The target was the apoptosis regulator Bcl-2 homolog from Poxviridae.

Target sequence: MDTKLFRETKDVLLSYIKYKHCSLIDCNKVTELNISNNLLNDQIINKINECKYSKNIYNSIIEIINNFSEWNVCIIILHITDILSLYYLHTKNNINDLITLISAALMEKNYNWMINNNGWDGFINFLK

Starting nanobody, numbered sequentially along the chain: EVQLVESGGGLVQAGGSLRLSCVASGITISSSPMAWYRQPPGNERDWVATIASKFKFYADSVKGRFTVSRDNAKNTLYLQMNSLEPEDTATYYCWDMGSLIWGQGTLVTVSS

The two are predicted to dock like this:
Amino acid sequence: MDTKLFRETKDVLLSYIKYKHCSLIDCNKVTELNISNNLLNDQIINKINECKYSKNIYNSIIEIINNFSEWNVCIIILHITDILSLYYLHTKNNINDLITLISAALMEKNYNWMINNNGWDGFINFLK
Amino acid sequence: EVQLVESGGGLVQAGGSLRLSCVASGITISSSPMAWYRQPPGNERDWVATIASKFKFYADSVKGRFTVSRDNAKNTLYLQMNSLEPEDTATYYCWDMGSLIWGQGTLVTVSS
């Protein structure tokens, strides 16, 4: 039960990284996921970029996503994944570690909402 | 300074059990999610389990056999491994997701 959504989240985040950064990672199986930039502003982008230098990157991600609710948490998580994975790919850090860390942050904040709203299938319907 | 020290590895026969410990210093483990990873000989490091506030997640290969837990009073993360198989042979690492610090690892060898 609990592990299924976590594993699906890791798969979604990996697929999104492949979609956004195909030139830097093997993108044999890419699912397009078009999300809005409406929630981003310079302040949020700067906070995401500051996570790279945080003494506790997990808590920094939590602080960002705490300002959002419902499906907007998933949108912000995807933006965080986009920006931080680009850094990890260029500095040759382990992408799978980053995916696990971001997935844990999403589960900590949004697990109950997502379970009650059809998980990632519900998010896809929200985007329509 | 954050430090993680694993222990409890060793040689065990298939079907047996082991309990791994990861003692943390320089952090309070209840404030960060933590994970167990393993690296089989000659292979890449694989995710095993994650423990967060009240959630526990497991790789499919260990689900139902392994249990992650923590004792906040002892600042220690545990991995209870049951029904061990030779394919579980690996060096097991604990990882603190907040500080990104890894332990040095403890070797588990499962003989047939």

Every structure and outcome below was computed rather than measured, with effects inferred by comparing predicted interfaces.

## Positions 29 and 55

Mutating I to V at position 29 and F to Y at position 55 improved predicted affinity. In CDR2, F55 had only grazed target M107, whereas Y55 lay against target M1, E108 and Y111 and hydrogen-bonded to N112. The added hydroxyl plausibly anchored the ring, and binder S53 also settled against E108. Position 29, in CDR1, made no lasting contact either way, although neither mutation was tested alone. This mutant became the working design.

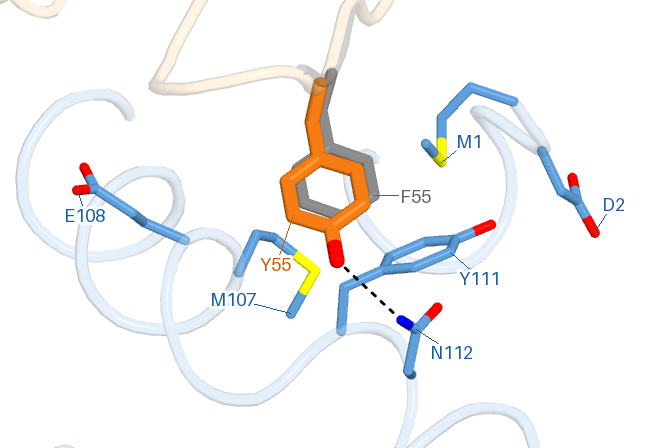
F to Y at position 55 near target M1, E108, Y111 and N112, with the old side chain gray, the new one orange and target residues blue. Dashes in these pictures mark polar contacts in a single prediction; the text counts only contacts that most of the models share.

## Positions 33 and 55

The mutant with P to L at position 33 and Y to D at position 55 was predicted to be a far weaker binder than the working design. It could not be placed reliably on the target. In CDR1, P33 had rested against target Y58, where leucine may have been too bulky, while aspartate would have brought a negative charge near target E108.

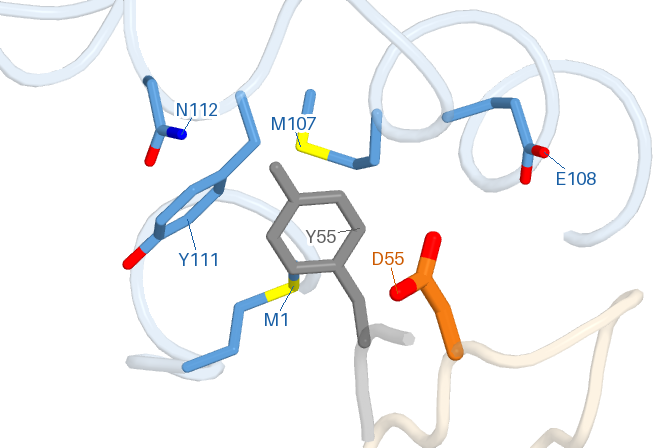
Y to D at position 55, with target M1, E108, Y111 and N112.

## Position 58

With Y to L at position 58, the binder lost predicted affinity. Binder Y58, in CDR2, had made a backbone hydrogen bond to target T3, which leucine merely brushed. Binder S53 also exchanged its packing against target E108 for a hydrogen bond. Because leucine has the same backbone groups, the tyrosine side chain probably mattered indirectly, perhaps by positioning the loop.

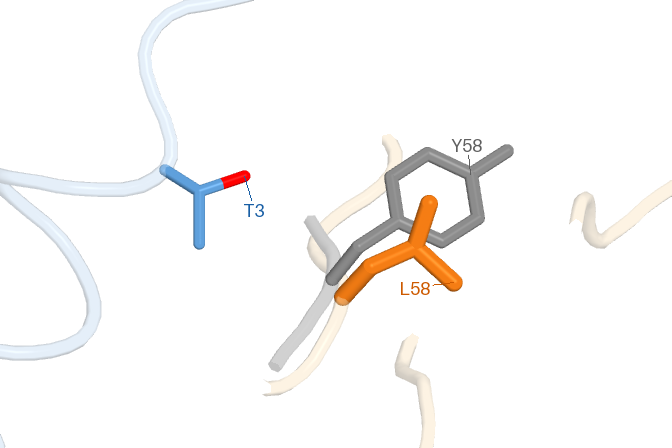
Y to L at position 58, beside target T3.

## Positions 33 and 53

Changing P to E at position 33 and S to Y at position 53 severely compromised predicted binding. No dependable pose emerged. Glutamate would have set a charge against the ring of target Y58, and tyrosine would have needed much more room than serine beside target E108. Either could have disrupted the fit.

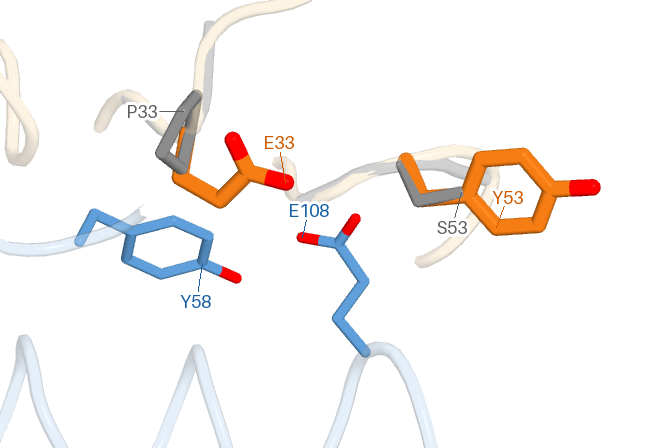
S to Y at position 53 and P to E at position 33, laid onto the earlier pose with target Y58 and E108.

## Positions 33 and 55 again

With P to L at position 33 and Y to H at position 55, the binder was expected to bind far less avidly. Its placement was again uncertain. Histidine kept a ring at position 55 but may have been too short to reach target N112. The recurrence of L33 cast suspicion on that residue without isolating its effect.

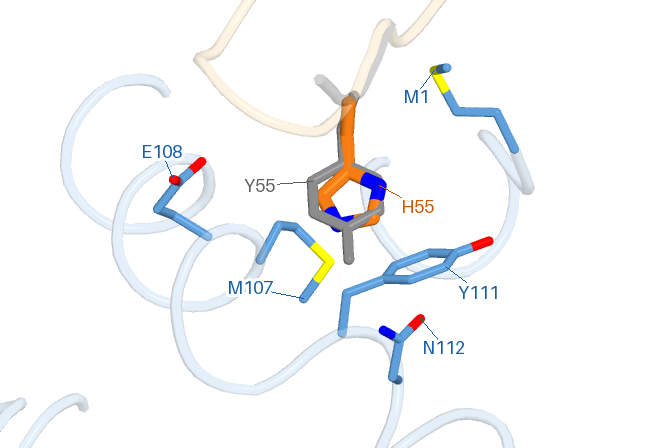
Y to H at position 55, with target M1, E108, Y111 and N112.

## Positions 55 and 100

Comparing Y to N at position 55 plus L to G at position 100 with the working design gave the working design a large predicted advantage. The mutant had no trustworthy pose. Asparagine lacked the broad ring that had met target M1 and Y111, and glycine removed the CDR3 side chain that had covered target I57. Packing was thus probably lost in both loops.

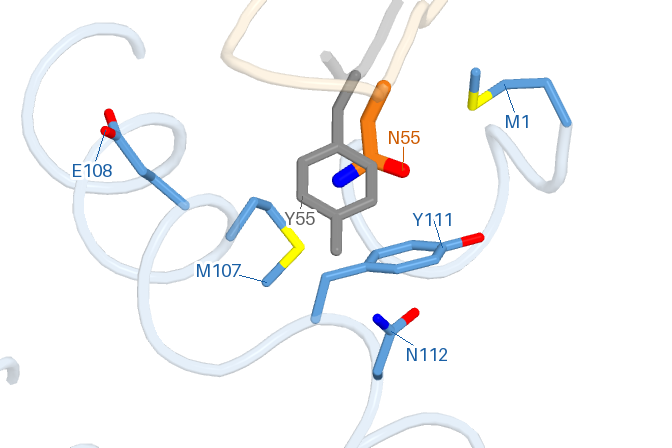
Y to N at position 55, with target M1, E108, Y111 and N112.

## Positions 33 and 52

Mutating P to E at position 33 and A to D at position 52 sharply worsened predicted affinity. The complex could not be modelled with confidence. In CDR2, A52 had sat at the edge of contact with target Y58, A104 and E108. Both replacements put acids near a patch that was partly nonpolar and already carried a negative charge, a likely mismatch.

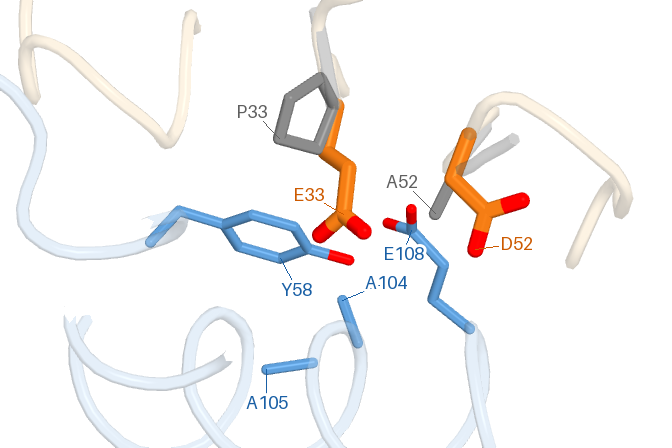
P to E at position 33 and A to D at position 52, laid onto the earlier pose with target Y58, A104 and E108.

## Another pairing at 33 and 55

The mutant with P to M at position 33 and Y to I at position 55 was computed to be a much weaker binder. It had no reliable pose. Both new residues were hydrophobic, so nonpolar character alone seemed insufficient. Methionine may have crowded target Y58, and the isoleucine side chain could not hydrogen-bond to target N112.

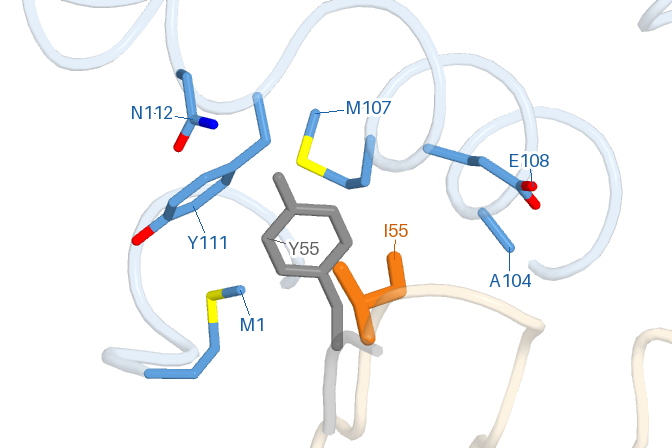
Y to I at position 55, with target M1, M107, E108, Y111 and N112.

## Positions 33 and 57

With P to R at position 33 and F to L at position 57, the binder lost a great deal of predicted affinity. Its position on the target was unresolved. In CDR2, F57 had nestled among target M1, T3, F6, M107 and Y111, a largely nonpolar patch that leucine might fill less well. Arginine, meanwhile, was another long replacement for the compact P33.

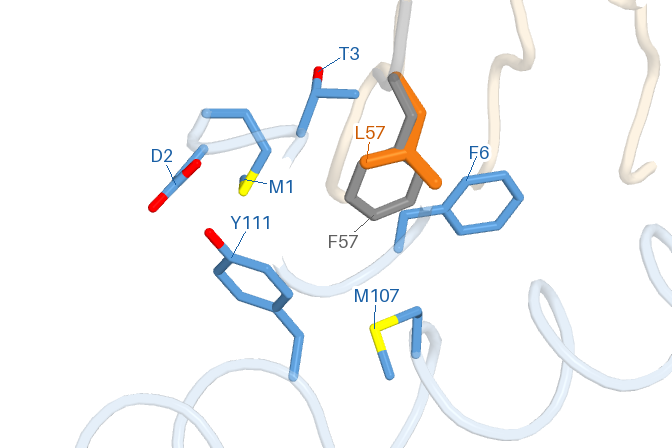
F to L at position 57, laid onto the earlier pose with target M1, T3, F6, M107 and Y111.

## Position 57

Changing F to T at position 57 alone compromised predicted binding. Threonine still met target F6 but no longer packed against M1, T3, M107 or Y111. Binder Y55 picked up contact with F6, while binder S53 lost its packing against E108. A small polar side chain apparently could not replace the surface that the ring had buried.

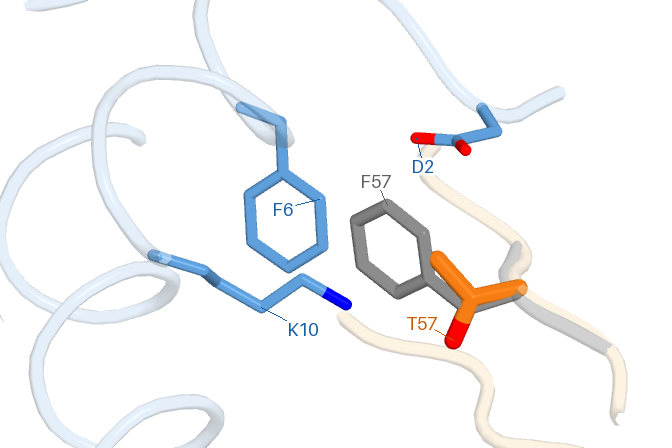
F to T at position 57, with the old binder laid onto the new pose near target D2, F6 and K10.

## A further pairing at 33 and 55

With P to Y at position 33 and Y to W at position 55, the binder was expected to hold the target far less tightly. No convincing pose was found. Both mutations added bulk, one against target Y58 and the other near Y111 and N112, so crowding was a plausible cause.

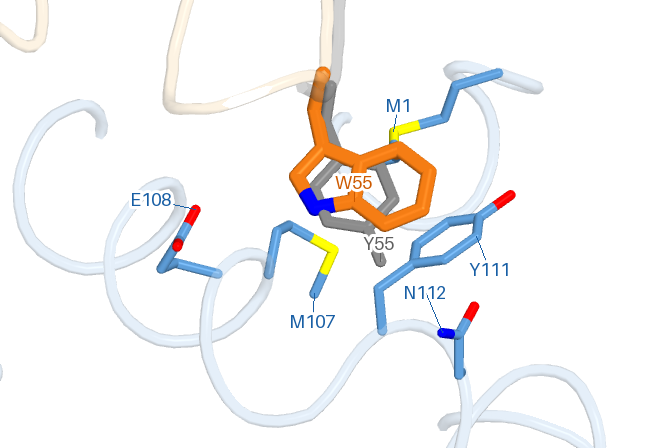
Y to W at position 55, with target M1, E108, Y111 and N112.

## Positions 56 and 58

Setting K to R at position 56 plus Y to Q at position 58 against the working design left the predicted advantage with the working design. R56 leaned on target M1, which lysine had only skimmed, but binder Y55 lost its own packing there. Q58 retained the backbone hydrogen bond to target T3, so keeping that bond was not enough, and the contacts explained the decline only partly.

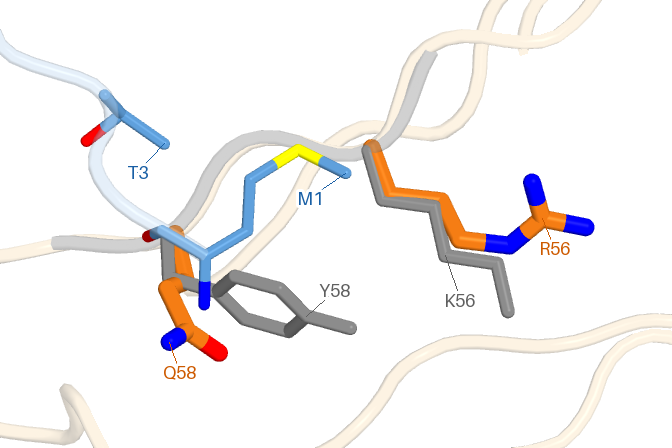
Y to Q at position 58 and K to R at position 56, with target M1 and T3.

## Positions 58 and 97

Mutating Y to E at position 58 and M to I at position 97 greatly worsened predicted affinity. The mutant lacked a credible pose. In CDR3, M97 had fitted against target Y58, L101 and A104, a hydrophobic surface that shorter, branched isoleucine might follow poorly. Binder Y58 was lost at the same time, so the cause remained ambiguous.

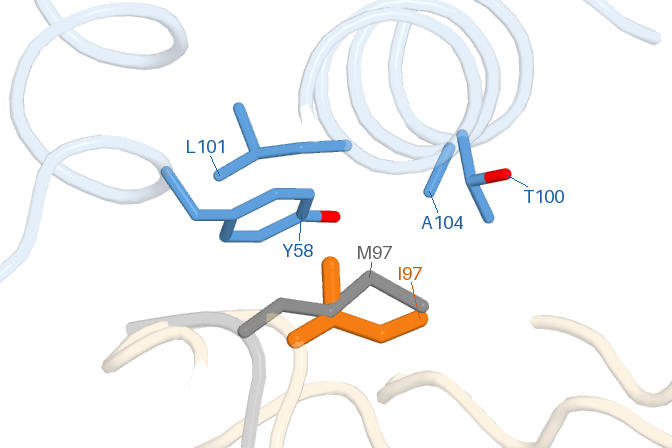
M to I at position 97, with target Y58, T100, L101 and A104.

## Positions 52 and 58

The mutant with A to D at position 52 and Y to H at position 58 was modelled as a weaker binder than the working design. D52 sat close to target E108, where the like charges presumably repelled, and binder S53 and Y55 both lost their packing against that residue. H58 made only glancing contact with target T3. Binder P33 gained contact with target A104, but the backbone hydrogen bond between binder G98 and target I57 disappeared.

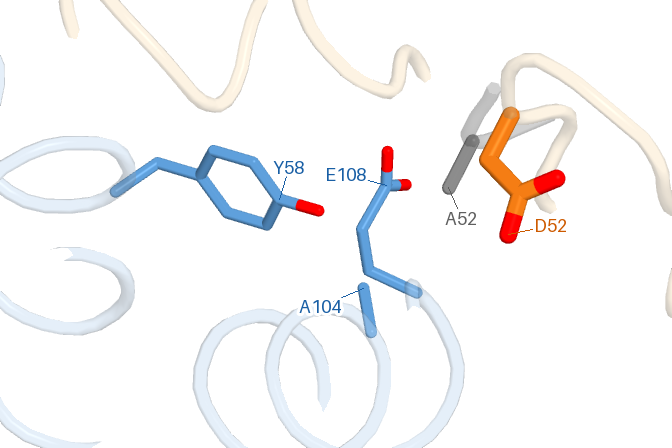
A to D at position 52, with target Y58, A104 and E108.

## Positions 58 and 98

With Y to T at position 58 and G to S at position 98, the binder gave up predicted affinity. Both positions lost their backbone hydrogen bonds, to target T3 and I57 respectively. In CDR3, S98 only skirted target residues K55 to Y58. Having no side chain, glycine may have allowed a closer approach of the two backbones.

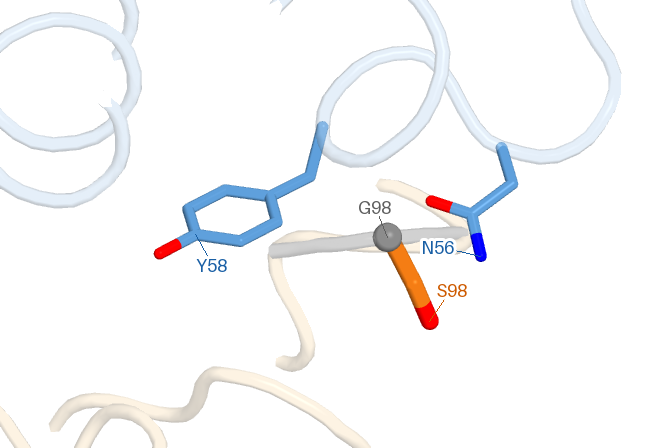
G to S at position 98, with target N56 and Y58.

## Position 33

Changing P to A at position 33 alone greatly improved predicted binding. Alanine rested against target Y58 just as proline had, so the contacts did not explain the gain. Removing the proline ring may have relieved crowding or freed the CDR1 backbone. A tight site would also fit the earlier losses with larger residues here, although each had carried a second mutation. This mutant became the working design.

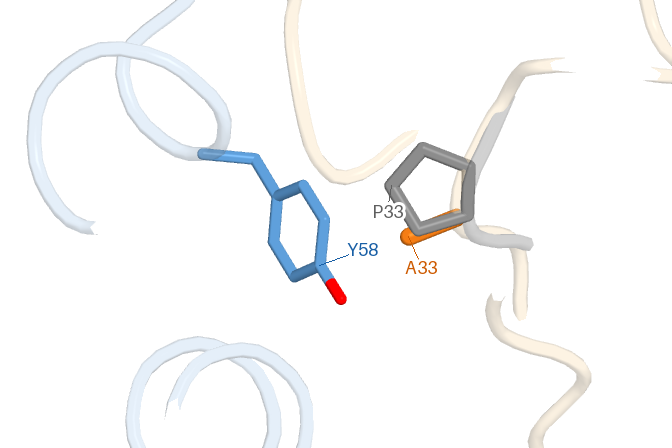
P to A at position 33, beside target Y58.

## Positions 55 and 57

With Y to I at position 55 and F to H at position 57, the binder was expected to bind about as well as before. I55 met target E108 but gave up Y111 and the hydrogen bond to N112. H57 kept a ring against target F6, M107 and Y111, losing T3. Shifts elsewhere may have compensated: binder Y37 gained a hydrogen bond to target D97, and binder K63 left the like-charged target R7 and met T3.

Tolerance of I55 here hinted that M33 had driven the earlier loss with that residue, though the backgrounds differed. The working design was unchanged.

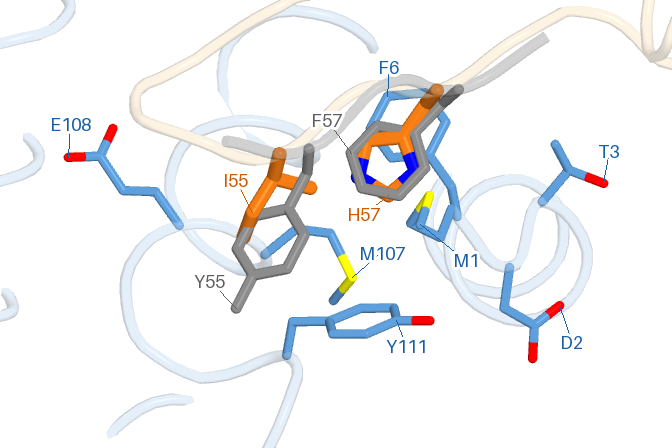
F to H at position 57 and Y to I at position 55, with target F6, M107, E108 and Y111.

## Positions 52 and 56

Comparing A to V at position 52 plus K to T at position 56 with the working design gave the predicted advantage to the mutant. Valine sat snugly against target Y58 and E108, which alanine had scarcely reached, and it brought none of aspartate's charge. T56, like lysine, only brushed target M1 and T3. The contacts pointed to valine, but its effect was not isolated. Both mutations were kept.

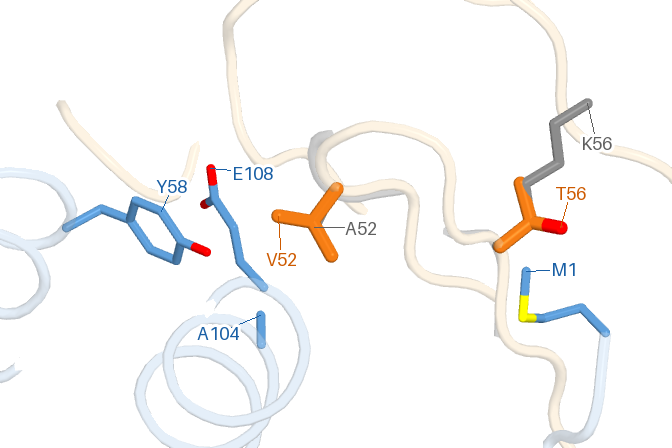
A to V at position 52 and K to T at position 56, with target M1, Y58, A104 and E108.

## What the predictions favored

The best design carried V29, A33, V52, Y55 and T56. It had a confidently modelled interface and was predicted to bind far better than the starting nanobody.

Final sequence: EVQLVESGGGLVQAGGSLRLSCVASGITVSSSAMAWYRQPPGNERDWVATIVSKYTFYADSVKGRFTVSRDNAKNTLYLQMNSLEPEDTATYYCWDMGSLIWGQGTLVTVSS

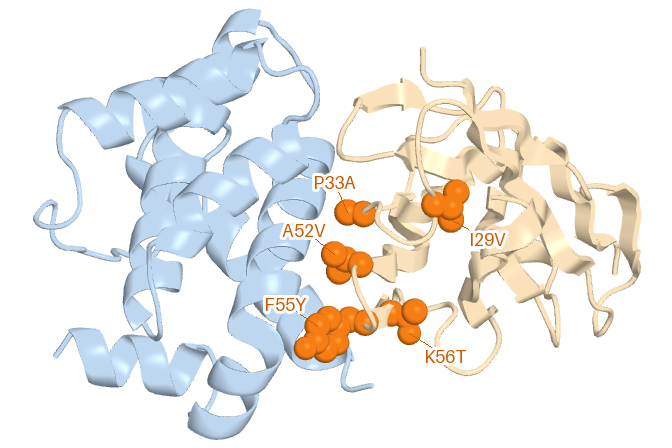
The final complex, with the target pale blue, the binder pale orange and side chains that differ from the start as orange spheres.

Around target Y58, the predictions favored compact nonpolar residues: alanine at binder position 33 and valine at 52. They favored a ring at 57 against target F6, M107 and Y111, and tyrosine at 58 beside target T3. Tyrosine at 55 supplied packing and a hydrogen bond to target N112, although the I55 and H57 pair performed comparably.

In CDR3, the best design retained hydrophobic W95, M97 and L100 against the target surface that included L101 and I57, with G98 pairing backbone to backbone. Its framework contributed W47 against target F6, W102 against target D97, a hydrogen bond from Y37 to target T100 and a salt bridge from D60 to target R7. W95 and these framework residues were never varied.

The predictions disfavored a small polar residue at 57 and every replacement tried at 58. Larger residues at 33, acids near target E108 and changes to M97, G98 or L100 also appeared best avoided, though that evidence came only from paired mutations.